The target was the Streptomyces killer toxin-like beta/gamma crystallin domain-containing protein from Actinomycetes, or possibly one domain of it.

Target sequence: MNQRAKRVVLSTLTTVVAAASLTLATTTQASAIDKVPCSSGEFLQIDIHPTHGPTQPLCYANAGTLEFARGWWITKISTGNNRVQWHGDGRWQPDTPINKWTVFTWPNHPGGVSVTGIRIL

Starting binder sequence: QFDFAALAQAPVDAATLDALTEEELEDDDGDETVYRGTDPDGEVYYLVQRNAPDDSLDDYSIVTAYRLAAAQ

Predicted complex (target, then binder):
């Protein structure tokens, strides 16, 4: 047990997700997924934009969850070698995760849908 | 209808789909639509598009790609 192991918050996790009233590491232990360069089709890629801004690709690897604030819109998910859910409309979806090597879009929403999280299973 | 027996799922990502040209409708049974596309190297992909059953905010489309199974 090493107090200097700074890569992991070992004993007390203060999450940025907490409203100020949630000061204990009682949150669900969610590992943030790893953000990686979009250098391989095996990575999860999302095409995402802020409400007033250009769409940009972001890529991720390894199982985990990323949550973020409102104001982001997702137009495309390319799962690569990952099974994926996204958080929108108050829930993680789809209930059956998007399979590997699948491109998932919203044809009736050309600007995308409001997104507050992504998850690799 | 369209016969998947000779096809194997191919890895597909956004870059592969964006590179396909000459996409032509191969089949449409109302639930699934099959397109044929060709990449810059001349490889033929069959793209199967499935839509969600409703028009809620979760109204989405899934694309999976297939190619002829390689000779062993």
């Amino acid at each position: 047990m090493n107090q200097r192991a700074k890569r992991v918050v070992l004993s007390t996790l203060t999450t940025v997700v907490a409203a100020a009233s949630l000061t204990l590491a009682t949150t669900t232990q969610a590992s943030a997924i790893d953000k990686v360069p979009c250098s391989s089709g095996e990575f999860l890629q999302i095409d995402i934009h802020p409400t007033h801004g250009p769409t940009q690709p972001l890529c991720y690897a390894n199982a985990g969850t990323l949550e973020f604030a409102r104001g982001w819109w997702i137009t495309k998910i390319s799962t690569g070698n990952n099974r994926v859910q996204w958080h929108g409309d108050g829930r993680w979806q789809p209930d059956t995760p998007i399979n590997k090597w699948t491109v998932f879009t919203w044809p009736n929403h050309p600007g995308g849908v409001s997104v507050t999280g992504i998850r690799i299973l | 209808q369209f016969d998947f027996a000779a096809l194997a799922q191919a890895p597909v990502d956004a870059a592969t789909l964006d590179a396909l040209t000459e996409e032509e409708l191969e089949d449409d049974d109302g639930d699934e639509t099959v397109y044929r596309g060709t990449d810059p190297d001349g490889e033929v992909y069959y793209l199967v598009q499935r839509n969600a059953p409703d028009d809620s905010l979760d109204d989405y489309s899934i694309v999976t790609a297939y190619r002829l199974a390689a000779a062993q």

Nothing was tested at the bench, so all structures and binding outcomes are computational predictions.

## Candidate 1

Changing binder aspartate 13 to tyrosine, serine 61 to asparagine and valine 63 to alanine reduced predicted binding. Neither this candidate nor the starting design could be placed reliably on the target, so contacts offered no explanation. The starting design remained the reference, the best design so far.

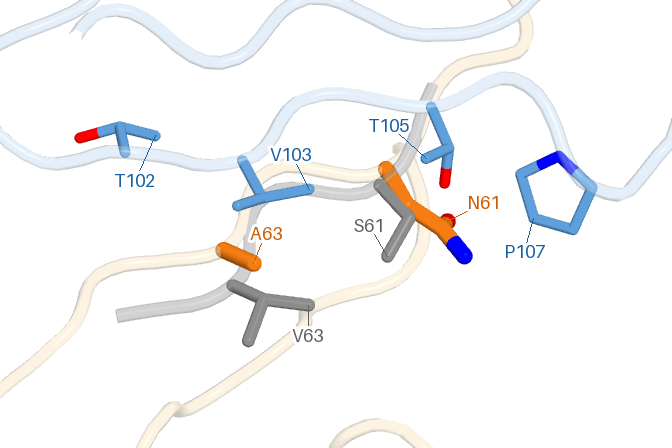
Serine 61 to asparagine and valine 63 to alanine with target Thr102, Val103, Thr105 and Pro107, showing old side chains in gray, new ones in orange and target residues in blue. Dashes in these pictures mark polar contacts in a single prediction; only those that persist from model to model count as bonds in the text.

## Candidate 2

With proline 11 changed to leucine in a loop and alanine 14 to asparagine in the first helix, the binder ranked lower. Its placement was still uncertain, and both replacements were dropped.

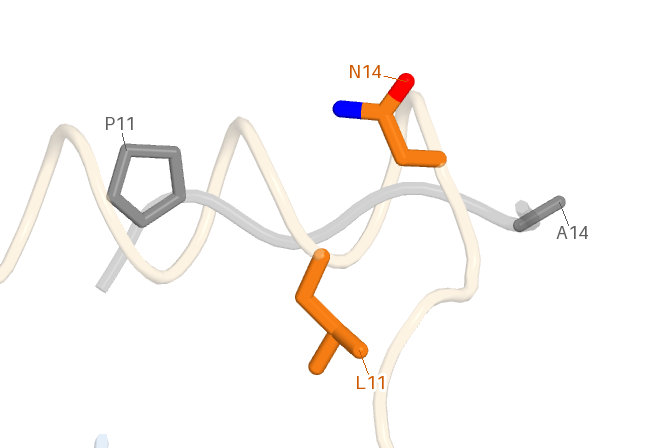
Proline 11 to leucine and alanine 14 to asparagine, with the old binder overlaid on the new pose.

## Candidate 3

Replacing valine 12 with isoleucine and leucine 17 with phenylalanine improved predicted binding. A defined complex appeared, in which helix residue Phe17 rested against target Lys76 and Val103, while Ile12 only grazed the target. An aromatic ring can cover both a valine and the hydrocarbon stem of a lysine, which may explain the gain, though Ile12 could have contributed. This became the reference.

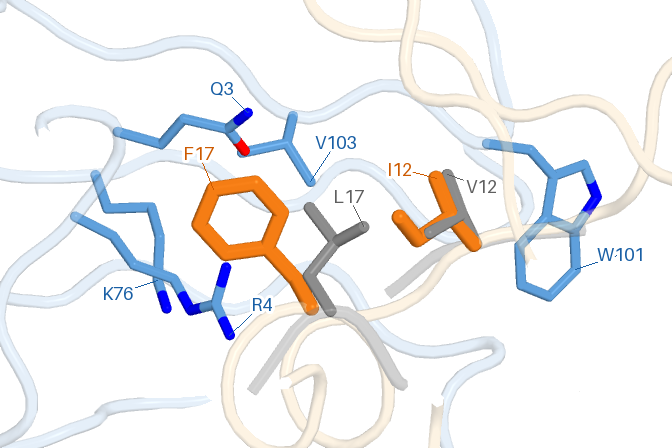
Valine 12 to isoleucine and leucine 17 to phenylalanine, with target Lys76, Trp101 and Val103.

## Candidate 4

Phenylalanine 17 to asparagine, together with valine 63 to phenylalanine, was predicted to weaken binding. The model lost its defined complex, in which Val63, on the binder's fifth strand, had touched target Val103 and hydrogen-bonded to its backbone. Small, polar asparagine was probably a poor substitute for the ring at 17, but neither replacement was tested alone. Both were discarded.

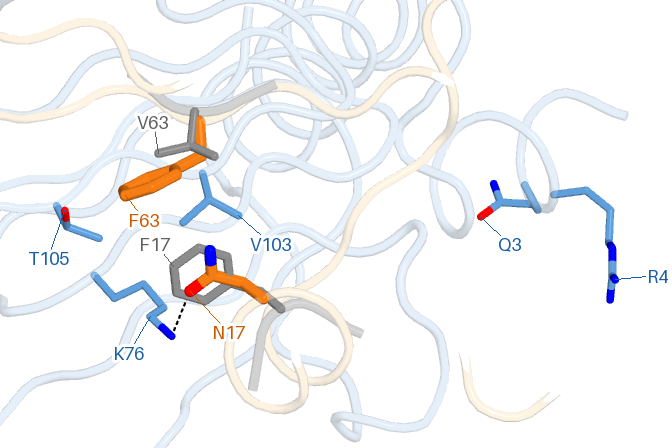
Phenylalanine 17 to asparagine and valine 63 to phenylalanine, with target Lys76, Val103 and Thr105.

## Candidate 5

A candidate combining phenylalanine 17 to tryptophan, tyrosine 35 to phenylalanine, aspartate 59 to glutamate and serine 61 to valine ranked lower. It had no dependable placement. In the reference, which stood, Ser61 shared a backbone hydrogen bond with target Thr105 and lay against target Pro107. Tryptophan may have been too bulky at 17, but the four effects could not be separated.

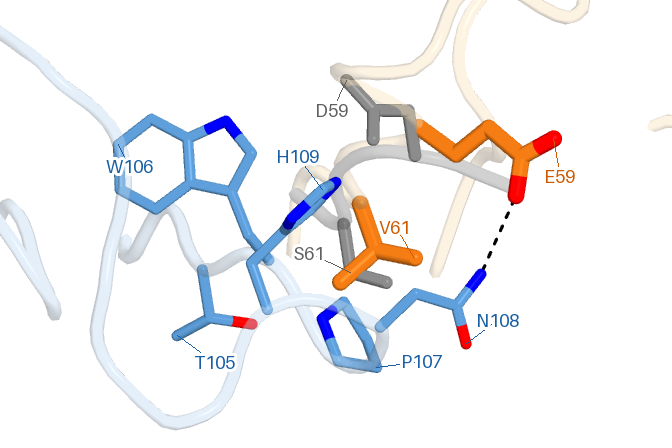
Serine 61 to valine and aspartate 59 to glutamate, with target Thr105 through His109.

## Candidate 6

Predicted binding fell sharply on changing glutamate 23 to methionine and leucine 47 to phenylalanine. Glu23 had only brushed target Arg4, and Leu47, on the fourth strand, had no persistent target contact. Those contacts did not explain why the complex became uncertain, and the reference was kept.

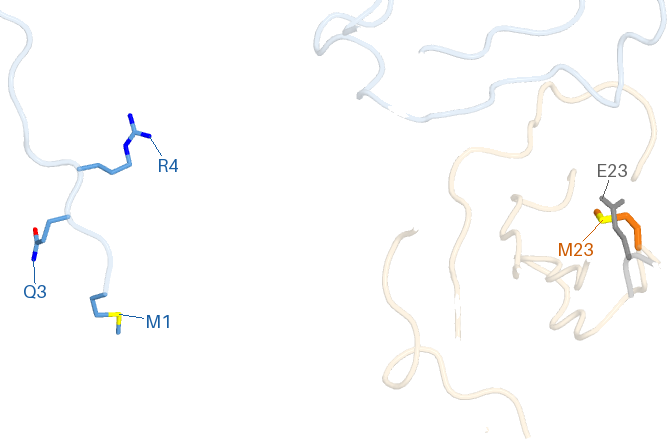
Glutamate 23 to methionine, with target Met1, Gln3 and Arg4.

## Candidate 7

Aspartate 18 to glutamate and glutamate 23 to leucine left predicted binding essentially unchanged. Although the binder moved, either acid at helix position 18 formed a salt bridge with target Lys76 while lying near the like charge of target Asp47. Position 23 gave up its faint contact with target Arg4. Neither replacement was retained.

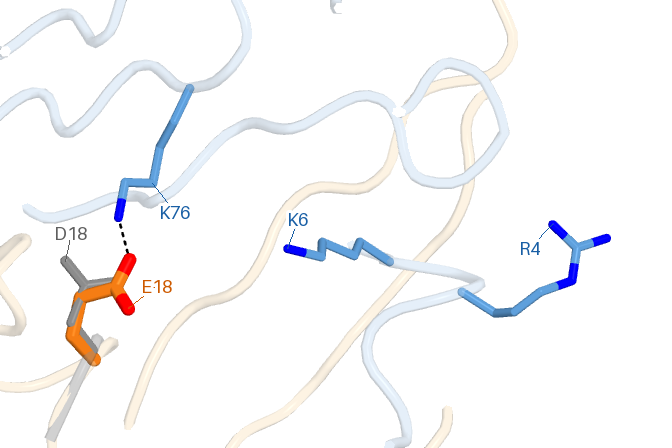
Aspartate 18 to glutamate, with target Arg4, Lys6 and Lys76.

## Candidate 8

Changing aspartate 59 to tyrosine and valine 63 to isoleucine was predicted to strengthen binding. Where Asp59 had skimmed a target loop, Tyr59 settled against its Pro107 and Asn108. Ile63 preserved the backbone bond and side-chain contact with target Val103, while the binder shifted and its Ile62 left target Thr102. Either larger side chain might have buried more surface, and both entered the reference.

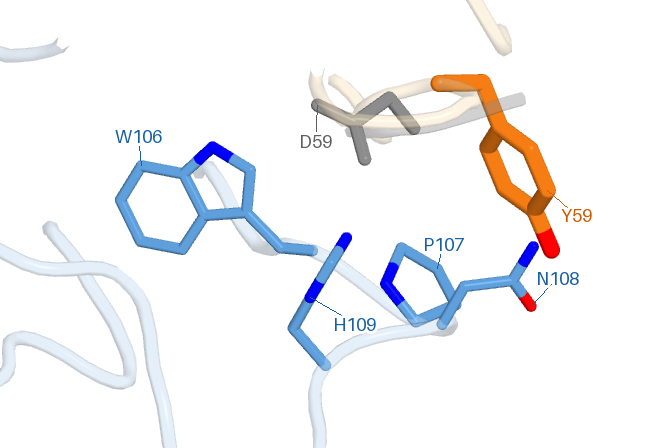
Aspartate 59 to tyrosine, with target Trp106, Pro107, Asn108 and His109.

## Candidate 9

The binder ranked higher with alanine 5 changed to serine, proline 11 to arginine, aspartate 13 to serine and tyrosine 59 to aspartate. In an adjusted pose, the restored Asp59 hydrogen-bonded to target His109, and binder Tyr60 reached target Trp106. Arg11 and Ser13 kept their predecessors' contacts with target Trp101 and Gly41, respectively, and Ser5 made no lasting contact. The new bond may have helped, though it was not isolated. All four were carried forward.

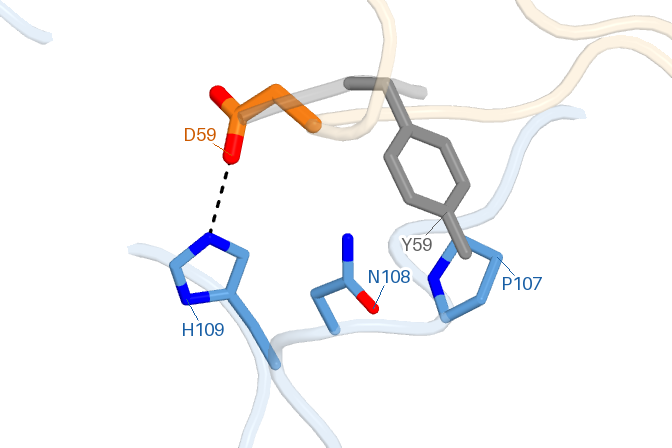
Tyrosine 59 to aspartate, with target Pro107, Asn108 and His109.

## Candidate 10

Alanine 10 to glutamine, alanine 19 to leucine and glutamate 22 to aspartate gave a binder expected to be much weaker. The pose moved, position 10 lost a marginal contact with target Trp101, and binder Tyr60 left target Trp106. These modest changes did not account for so large a drop, and the candidate was set aside.

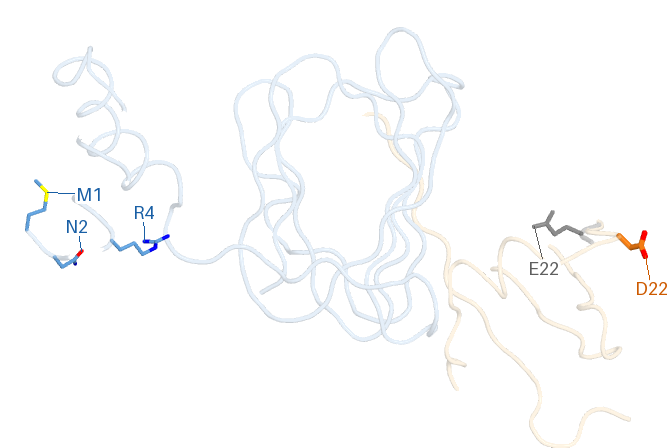
Glutamate 22 to aspartate, with target Met1, Asn2 and Arg4.

## Candidate 11

Predicted binding held about level after aspartate 54 was changed to alanine and tyrosine 60 to phenylalanine. Position 54 stayed clear of the target, while Phe60 kept the contact with target Phe104 but not Trp106. The tyrosine hydroxyl therefore seemed dispensable. The reference stayed as it was.

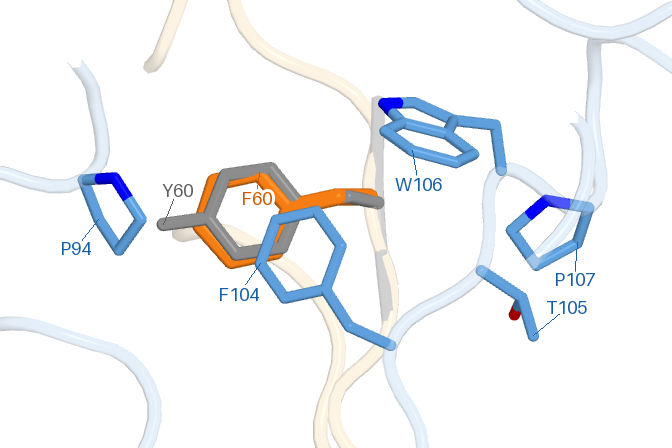
Tyrosine 60 to phenylalanine, with target Pro94, Phe104 and Trp106.

## Candidate 12

Aspartate 59 to glutamate, paired with isoleucine 63 to glutamate, greatly reduced predicted binding. Glu59 lost the hydrogen bond to target His109. Glu63 kept its backbone bond to target Val103 but no longer nestled against it, and binder Phe17 slipped off target Lys76 as the pose changed. A charge probably suited this nonpolar spot poorly, although either replacement could have been costly. Neither was kept.

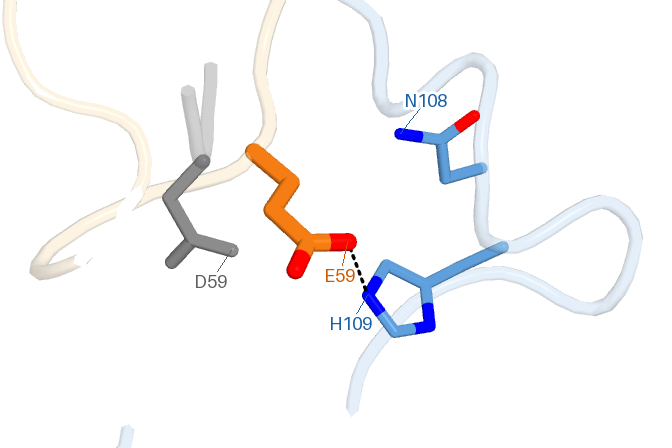
Aspartate 59 to glutamate, with target Asn108 and His109.

## Candidate 13

Glutamine 1 to glycine, serine 61 to isoleucine and isoleucine 62 to threonine together improved predicted binding. Ile61 retained the backbone bond to target Thr105 and added side-chain contact with it, alongside Pro107. Thr62 touched target Thr102 as well as Phe104, and Gly1 made no stable contact. Both new strand residues were beta-branched, a shape suited to strands, and their wider coverage plausibly helped. The binder shifted and its Tyr60 lost target Trp106, yet this became the reference.

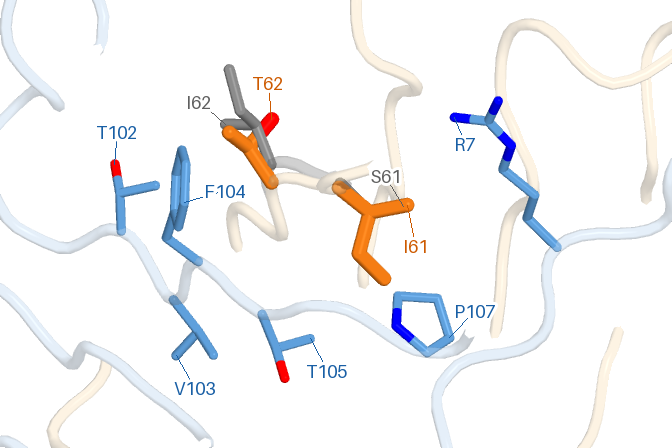
Serine 61 to isoleucine and isoleucine 62 to threonine, with the old binder overlaid on the new pose beside target Thr102 through Thr105 and Pro107.

## Candidate 14

Replacing glutamate 23 with tyrosine and threonine 33 with valine produced a higher-ranking binder. Neither the loop position nor the third-strand position touched the target consistently before or after, so contacts left the gain unexplained. Both replacements joined the reference.

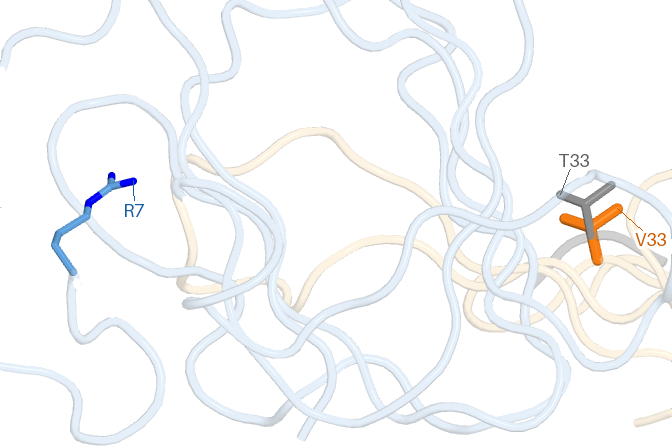
Threonine 33 to valine, with target Arg7.

## Candidate 15

Alanine 14 to glutamate and phenylalanine 17 to methionine were predicted to weaken binding substantially. Ala14 had fitted against target Gln45, with its backbone bonded to target Ser78. Glu14 instead lay near target Asp47, a like charge, and took over the salt bridge to target Lys76 from binder Asp18. Met17 touched target Val103 but not Lys76, and binder Ile63 lost its side-chain contact with that valine. The new salt bridge apparently could not offset these losses, and the reference stood.

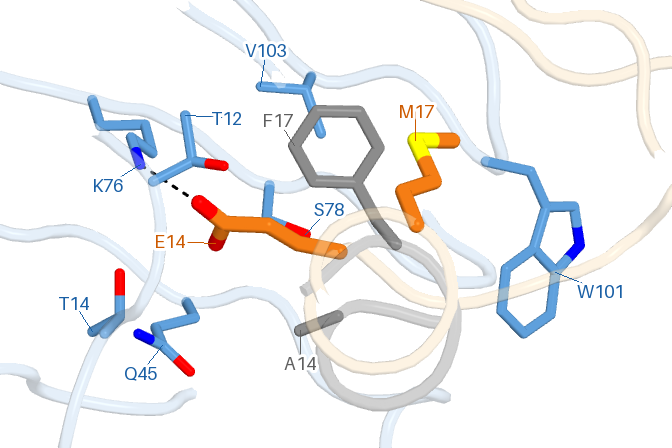
Alanine 14 to glutamate and phenylalanine 17 to methionine, with the old binder overlaid on the new pose beside target Gln45, Lys76, Ser78 and Val103.

## Candidate 16

With arginine 11 changed to leucine and aspartate 59 to glutamate, the design ranked far lower. Leu11 still lay against target Trp101, but Glu59 bonded to target Asn108 instead of His109, and binder Ile61 lost its side-chain contact with target Thr105. The longer acid may have fitted poorly, or leucine may have been a poorer partner for the indole ring. Both were dropped.

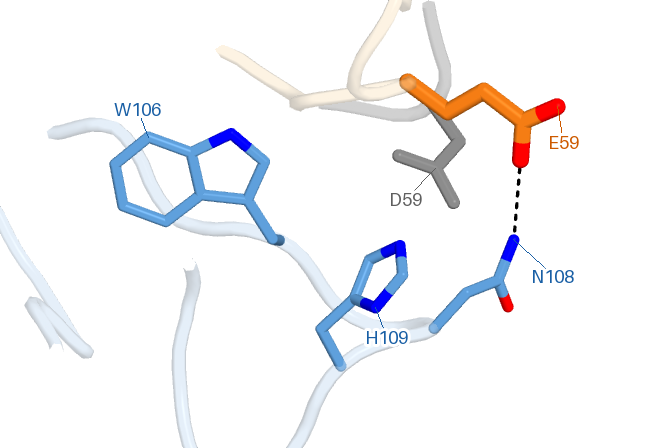
Aspartate 59 to glutamate, with target Trp106, Asn108 and His109.

## Candidate 17

Changing glutamine 9 to arginine, alanine 14 to glutamine and aspartate 18 to glutamate markedly reduced predicted binding. Arg9 gained hydrogen bonds to target Thr102 and the backbone of target Lys100 and Trp101, and Gln14 gained one to target Asp47. However, two salt bridges disappeared, from binder position 18 to target Lys76 and from binder Asp58 to target Arg91. Since Glu18 had been tolerated in candidate 7, its effect probably depended on its neighbors. The reference was retained.

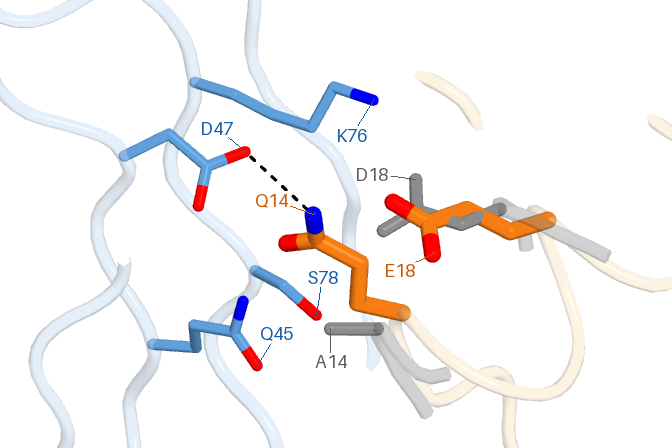
Alanine 14 to glutamine and aspartate 18 to glutamate, with target Gln45, Asp47, Lys76 and Ser78.

## Candidate 18

A much weaker binder was expected from arginine 11 to tryptophan combined with tyrosine 60 to isoleucine. The old loop residues had touched target Trp101 and Phe104, respectively, and the new design could not be placed with confidence. Added bulk at 11 or the missing ring at 60 could have been responsible. Neither replacement was adopted.

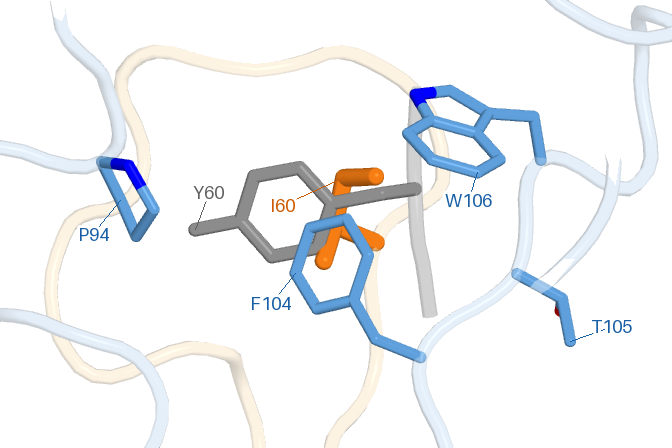
Tyrosine 60 to isoleucine, with target Pro94, Phe104, Thr105 and Trp106.

## Candidate 19

Aspartate 58 to leucine and isoleucine 63 to phenylalanine lowered predicted binding. Leu58 could not form the salt bridge to target Arg91 and only grazed target Trp106 and His109. Phe63 maintained both interactions with target Val103, making the lost charge pair the likelier, though unproven, cause. The reference was unchanged.

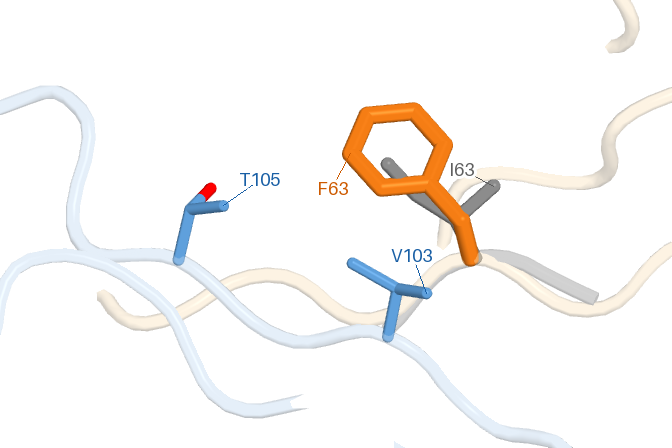
Isoleucine 63 to phenylalanine, with target Val103 and Thr105.

## What the predictions favored

Candidate 14 was the best overall, with a confidently modelled interface and far better predicted binding than the starting design.

Final binder sequence: GFDFSALAQARISAATFDALTEYELEDDDGDEVVYRGTDPDGEVYYLVQRNAPDDSLDDYITITAYRLAAAQ

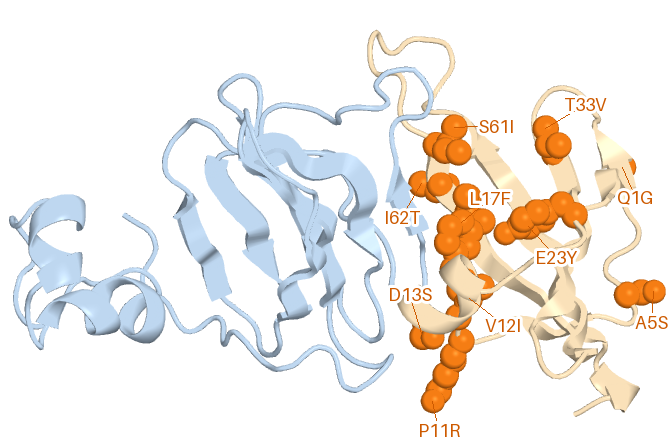
The final complex, with the target pale blue, the binder pale orange and side chains that differ from the start as orange spheres.

The predictions favored a binder strand paired with the target's strand, through backbone bonds from binder positions 61 and 63 to target Thr105 and Val103. Isoleucine suited both positions, with binder Thr62 and Thr64 against target Thr102. The preceding binder loop did best with an acid at 58 for target Arg91, aspartate at 59 for target His109, and an aromatic ring at 60 for target Phe104.

On the binder's helix, the preferred residues were small Ala14 beside target Gln45 and Ser78, Phe17 across target Lys76 and Val103, and an acid at 18 for that lysine. Nearby, binder Arg11 and Ser13 met target Trp101 and Gly41.

Because replacements came in groups, the cautions were tentative. The predictions disfavored larger residues at binder position 14, departures from phenylalanine at 17, leucine or tryptophan at 11, glutamate at 59 or 63, and trading salt bridges for extra hydrogen bonds.